The binder, an antibody Fv, covers a stretch of short helices and connecting loops on a helix-hairpin-helix domain-containing protein from Bacillaceae. The heavy chain lies over a glutamine-bearing helix and the hydrophobic patch beside it, while the light chain meets the loop that follows.

Target: MSSNPKLPLTQNEKTKLRKAKVKISEVHTLSTEQLAQMLNIPDERARTVKGLAEFQTVPSIGYKLAEKLVCRLNIYTLKEIKDKNGADLFDDLEQHLGVWTDGCVLFSP

Starting Fv: VH: QVQLVQSGAEVKKPGASVKVSCKASGFTFTKYFMHWVRQAPGQRLEWMGWILLTLGRTIYDAKFQGRVTITRDTSASTAYMELSSLRSEDTAVYYCARASGSARIFDVWGQGTLVTVSS VL: DIVMTQSPDSLAVSLGERATINCKSSQSLYDSDTGRNLLAWYQQKPGQPPKLLIYWASTRYSGVPDRFSGSGSGTDFTLTISSLQAEDVAVYYCKQGLEGFTFGGGTKVEIK

All structures here are modeled, so every effect on binding is a prediction and none is a measurement. Numbering is sequential along each chain, with binder residues marked H: or L: and target residues left unprefixed. Each candidate is made from, and compared with, the best design so far, its parent.

## Candidate 1: H:R57H and L:T34V

H:R57, in CDR-H2, forms a salt bridge with E26 and a hydrogen bond to the K21 backbone. L:T34, in CDR-L1, rests against N40 and I41. According to the model, the pair sharply decreases binding, and no reliable complex emerges. Histidine lacks arginine's reach and dependable charge, which may matter more than the nearly shape-preserving change to valine.

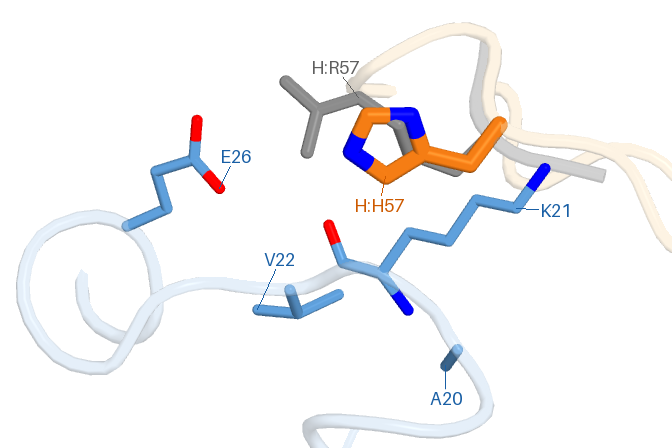
H:R57H near K21 and E26, with the old side chain gray, the new one orange and target residues blue. The close-ups each come from a single predicted structure, whose polar contacts are dashed; only those that persist from model to model count as bonds in the text.

## Candidate 2: H:F33S and H:G101N

H:F33, in CDR-H1, lies across Q34, Q37 and M38, while H:G101, in CDR-H3, bonds backbone to backbone with E33. These substitutions are predicted to weaken binding severely, leaving the docking uncertain. Losing the ring or crowding the glycine's close approach could each be responsible.

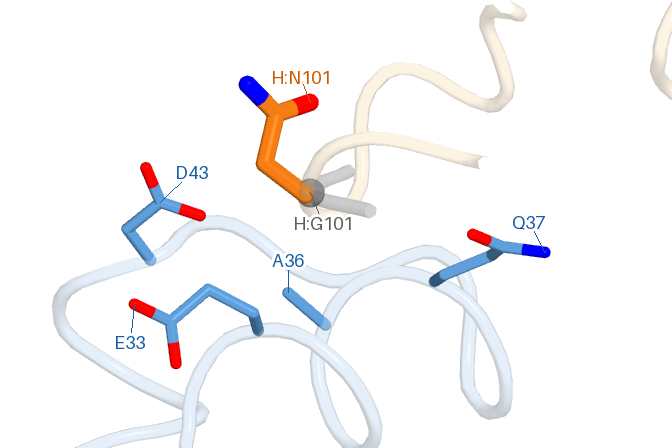
H:G101N overlaid on the parent's pose, near E33 and Q37.

## Candidate 3: H:I59Y and H:R104Y

H:I59, in CDR-H2, touches A20. H:R104, in CDR-H3, lies along Q37 and N40, hydrogen bonding to the former's backbone and to the latter. In this variant, predicted recognition is far poorer, with no trustworthy pose. Rigid rings may fit badly at either site, and tyrosine cannot reproduce arginine's spread of donors.

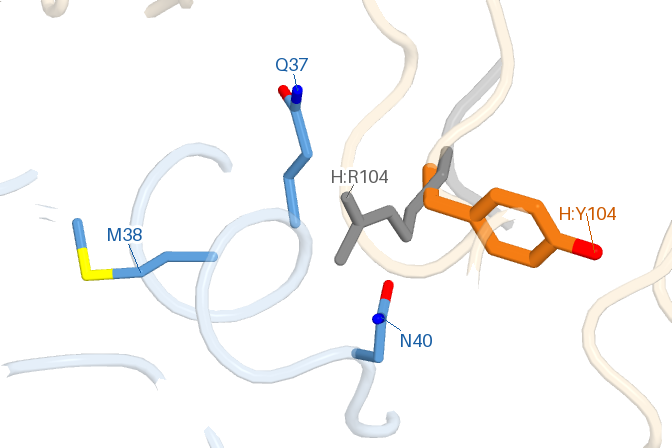
H:R104Y beside Q37, M38 and N40.

## Candidate 4: H:I59V and H:G101I

Here the isoleucine against A20 is shortened and the glycine against E33 gains a branched side chain. Basically, this pushes predicted binding steeply downward, and the model cannot place the Fv reliably. I suspect the added bulk beside the helix, though neither change is isolated.

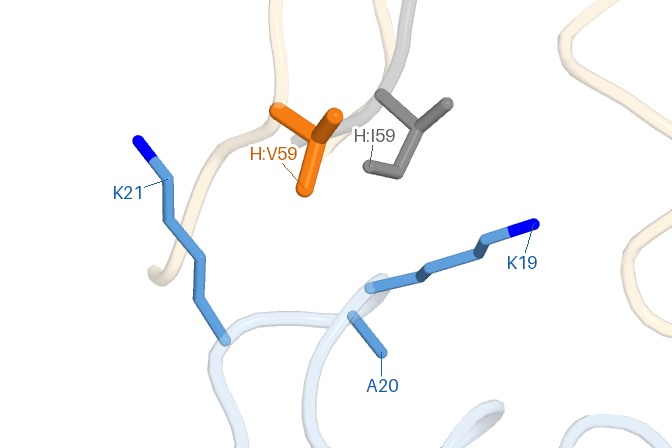
H:I59V beside K19, A20 and K21.

## Candidate 5: H:F33R and L:L38T

H:F33 covers the helix face around M38, whereas L:L38, in CDR-L1, only grazes N40. Checked in silico, the pair looks like a major downgrade, without a convincing pose. A flexible cation is probably a poor replacement for the aromatic ring, although the leucine might also support its own loop.

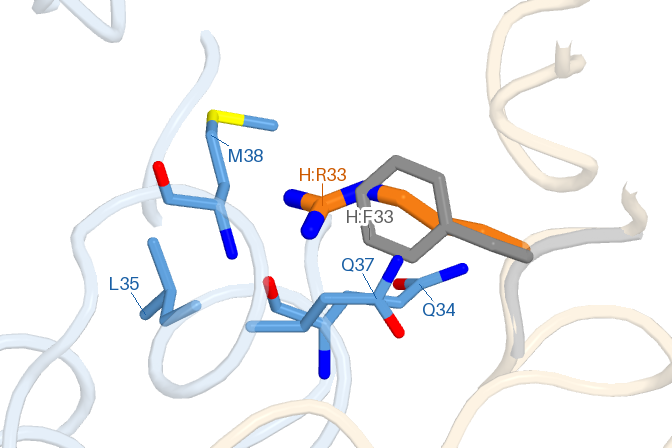
H:F33R overlaid on the parent's pose, near Q34, Q37 and M38.

## Candidate 6: H:L52E

H:L52, in CDR-H2, nestles among L30, Q34 and M38. Predicted affinity after H:L52E is greatly reduced, and no dependable arrangement is found. The likely cost is burying a carboxylate against leucine and methionine, which cannot compensate for the water it must shed.

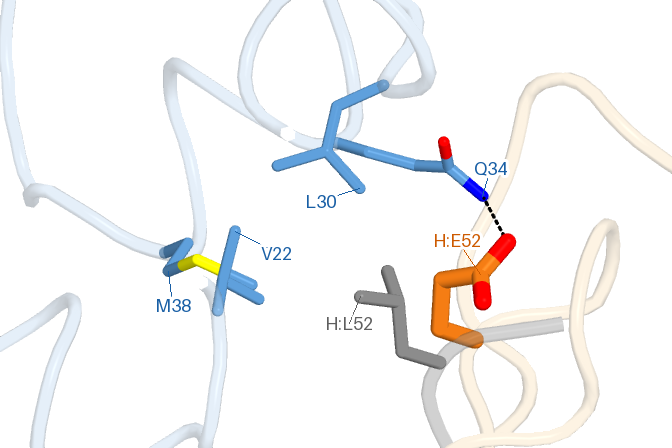
H:L52E among V22, L30, Q34 and M38.

## Candidate 7: H:R104T

This time the arginine spanning Q37 and N40 changes alone. According to the model, H:R104T strongly decreases binding and leaves the pose unresolved. Threonine is presumably too short to reach the Q37 carbonyl. With the tyrosine variant, this suggests a need for a long hydrogen bond donor.

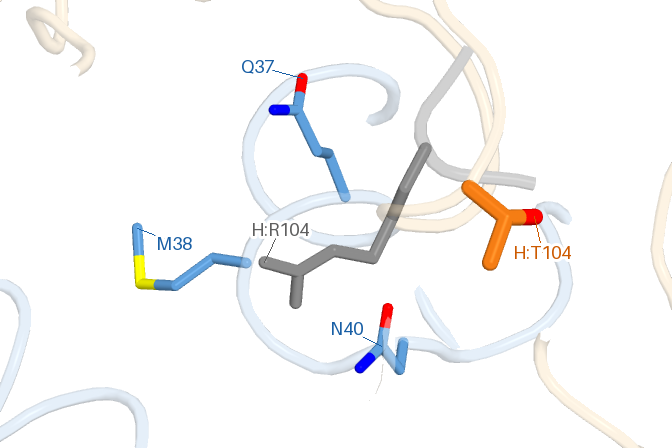
H:R104T beside Q37, M38 and N40.

## Candidate 8: H:H35Q and H:G101P

H:H35, in CDR-H1, hydrogen bonds to Q37, and H:G101 to the E33 backbone. The substitutions weaken predicted binding drastically, with no credible docking. Proline removes the backbone NH and restricts the loop, while glutamine may misplace the bond to Q37. Every replacement of this glycine has fared badly, but always alongside another change.

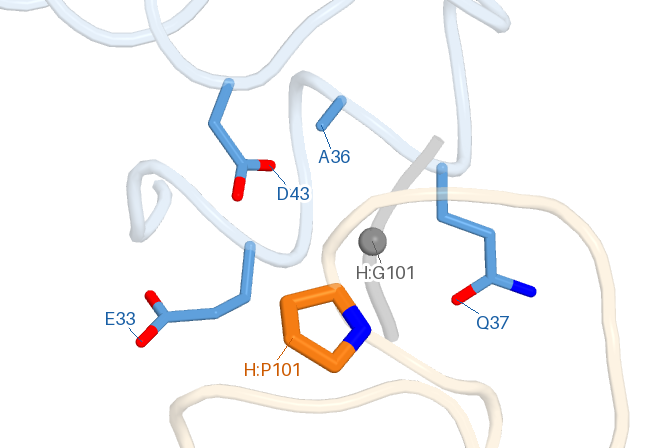
H:G101P near E33, A36 and Q37.

## Candidate 9: H:Y32E

H:Y32, in CDR-H1, binds Q34 through its own backbone. In the H:Y32E variant, computed recognition is poorer. That bond survives and L:D31 gains one to N40, but Q37 loses its bond from the H:S100 backbone and its packing with H:R104. The tyrosine ring may therefore help position the neighboring CDR-H3.

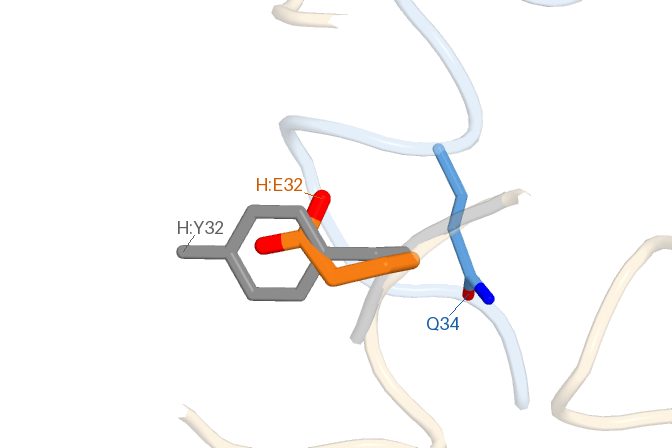
H:Y32E beside Q34.

## Candidate 10: H:S102T

H:S102, in CDR-H3, brushes A36, Q37 and the stretch from I41 to D43. Basically, H:S102T drives predicted binding far downward, and the pose becomes uncertain. Such light contacts do not explain so large a loss, though branching next to the backbone might distort the loop.

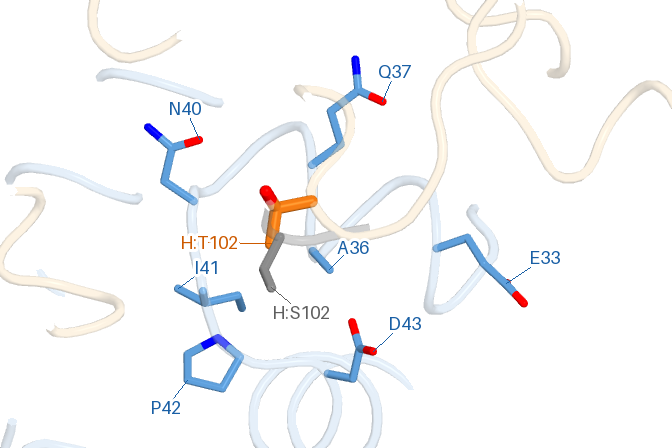
H:S102T overlaid on the parent's pose, near A36, Q37, P42 and D43.

## Candidate 11: H:F33N and H:L55H

H:F33 sits on Q34, Q37 and M38, and H:L55, in CDR-H2, leans on E26 and L30. In silico, this looks like a severe downgrade, with no well-defined complex. Both substitutions put polar groups in place of nonpolar packing, and either could undermine the cover over L30 and M38.

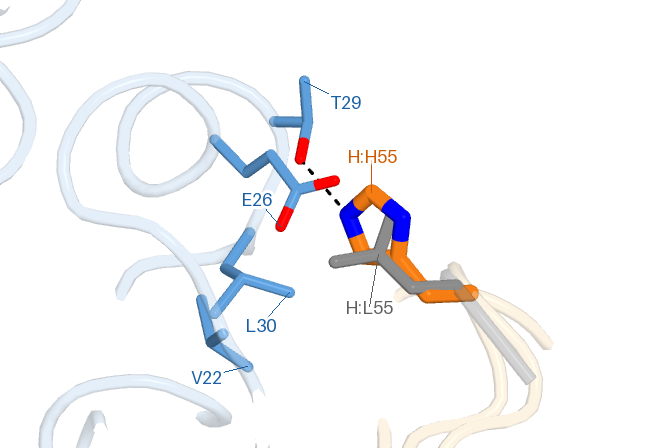
H:L55H near V22, E26 and L30.

## Candidate 12: H:R57E and H:S100D

H:R57 pairs with E26, while H:S100, in CDR-H3, touches E33 and bonds to Q37 through its backbone. Expected affinity after these substitutions is much reduced, and no pose can be trusted. Each puts a carboxylate near a target glutamate, so repulsion plausibly compounds the loss of the salt bridge.

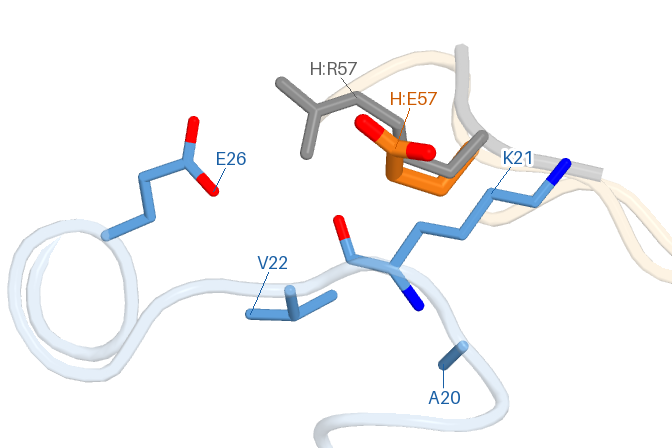
H:R57E overlaid on the parent's pose, near K21 and E26.

## Candidate 13: H:A99S

H:A99, at the base of CDR-H3, makes only glancing contact with Q37. According to the model, H:A99S increases binding. The new hydroxyl hydrogen bonds to Q37, and L:D31 gains a bond to N40, although H:R104 no longer packs there. Serine probably supplies the glutamine with a polar partner at little cost in space. This candidate becomes the parent.

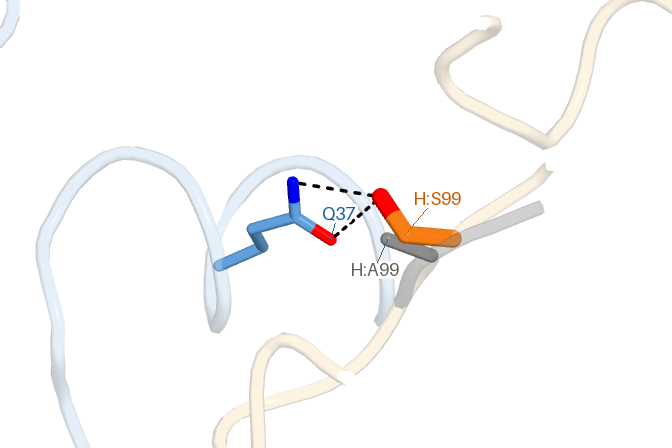
H:A99S beside Q37.

## Candidate 14: L:D31N and L:T34I

Both sites are in CDR-L1, where L:D31 now hydrogen bonds to N40 and L:T34 rests on N40 and I41. Together the substitutions improve predicted binding. L:N31 bonds to the backbone of N40 as well as its side chain, L:I34 extends the packing to P42, and H:S102 gains a bond to D43.

Asparagine can donate to a carbonyl where aspartate cannot, and isoleucine offers more nonpolar surface, so either could contribute. Both are carried forward with H:A99S as the new parent.

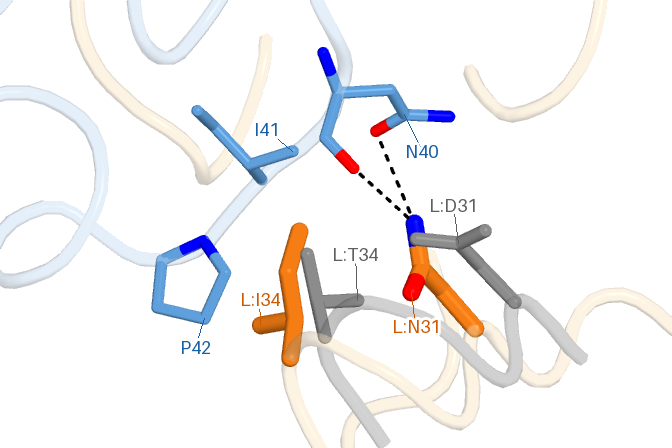
L:T34I and L:D31N along N40, I41 and P42.

## Candidate 15: H:S100A and L:D33E

In this parent, H:S100 bonds to Q37 through its backbone. L:D33, in CDR-L1, originally paired with K16 but now just skims P42. In the variant, predicted recognition is essentially intact. Alanine keeps the backbone bond and touches E33, while L:E33 approaches the like-charged E13 without evident net cost. The parent stays.

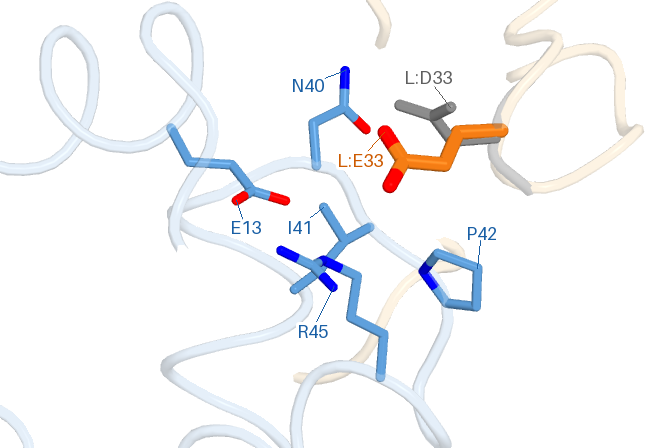
L:D33E near E13, P42 and R45.

## Candidate 16: H:S100H and L:N31D

H:S100 holds Q37 by its backbone, and L:N31 grips N40. Basically, this pair pushes predicted binding downward. Histidine keeps the Q37 bond and contacts E33, but aspartate loses the bond to the N40 backbone. H:W50 packing on Q37 and the H:S102 bond to D43 also disappear. This fits a useful role for the asparagine amide, though histidine's bulk may share the blame.

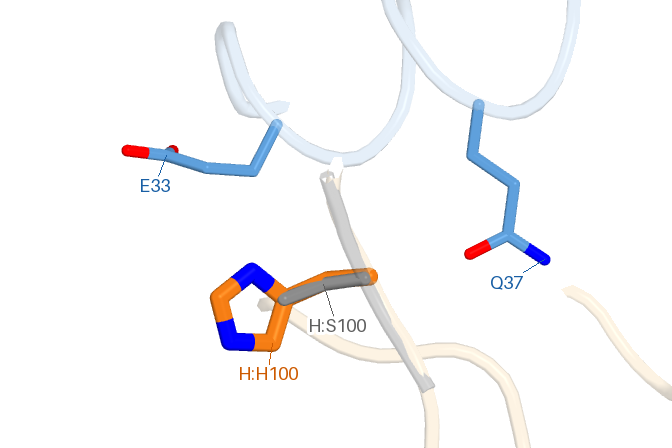
H:S100H beside E33 and Q37.

## Candidate 17: H:S100A

Now the serine whose backbone meets Q37 changes alone. Checked in silico, H:S100A looks like a wash. The backbone bond persists and alanine touches E33, while L:I34 loses its packing on N40. The hydroxyl seems dispensable, which suggests that L:D33E was also roughly neutral. The parent is retained.

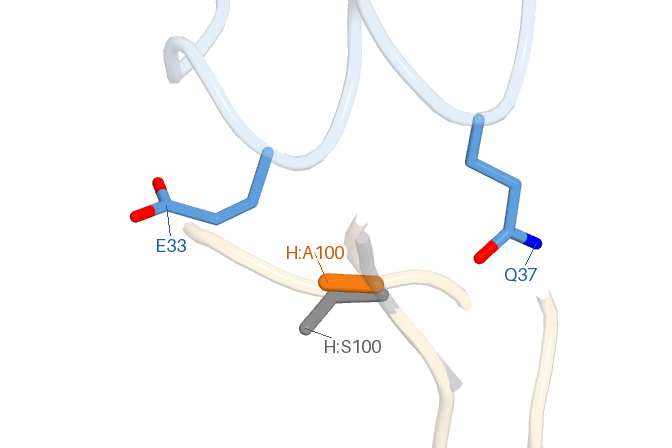
H:S100A beside E33 and Q37.

## Candidate 18: H:T30P and H:S102Q

H:T30, in CDR-H1, bonds to Q34 through its backbone, and H:S102 bonds to D43. Predicted affinity after these substitutions is about unchanged. Proline preserves the Q34 bond, presumably through its carbonyl. Glutamine lies against P42 and D43 and bonds to the D43 backbone, while L:I34 loses its packing on N40. Threonine's earlier trouble may thus reflect branching more than size, although the parents differ. Neither substitution is kept.

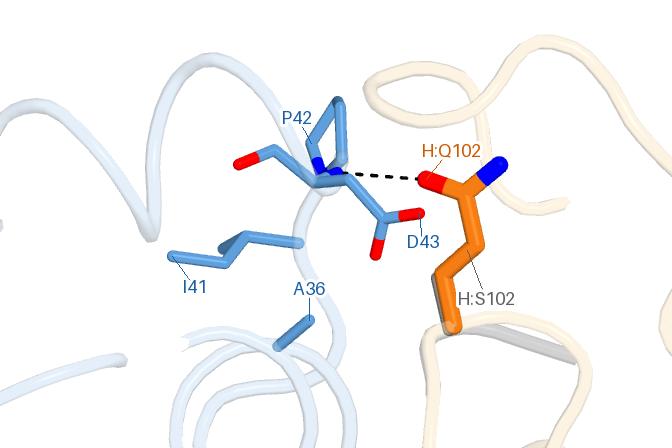
H:S102Q near A36, I41, P42 and D43.

## What the target asks of a binder

The best design is candidate 14, carrying H:A99S, L:D31N and L:T34I. It is predicted to bind far better than the starting Fv, with a confidently modeled interface.

Final Fv: VH: QVQLVQSGAEVKKPGASVKVSCKASGFTFTKYFMHWVRQAPGQRLEWMGWILLTLGRTIYDAKFQGRVTITRDTSASTAYMELSSLRSEDTAVYYCARSSGSARIFDVWGQGTLVTVSS VL: DIVMTQSPDSLAVSLGERATINCKSSQSLYNSDIGRNLLAWYQQKPGQPPKLLIYWASTRYSGVPDRFSGSGSGTDFTLTISSLQAEDVAVYYCKQGLEGFTFGGGTKVEIK

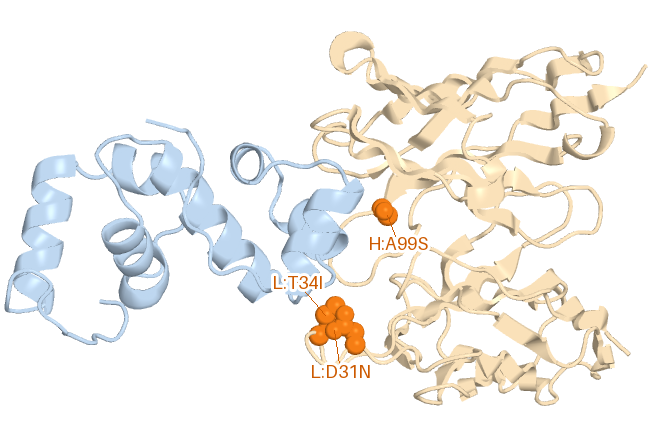
The final complex, with the target pale blue, the binder pale orange and the substituted side chains as orange spheres.

The predictions favor nonpolar cover over L30, Q34 and M38, from H:L52, H:F33 and H:L55, with arginine at H:57 facing E26. Around Q37 they favor a long donor at H:104 and a small hydroxyl at H:99. On the loop from N40 to P42, they favor an amide at L:31 together with a larger hydrophobic residue at L:34. Glycine at H:101 and aromatic rings at H:32 and H:33 look worth keeping, although the evidence for H:33, H:55, H:57 and H:101 comes only from paired substitutions.

There appears to be some freedom at H:30, at L:33 and for small neutral residues at H:100. The models argue against charge in the hydrophobic patch, carboxylates facing E26 or E33, shortening H:R104 and branching close to the backbone at H:102.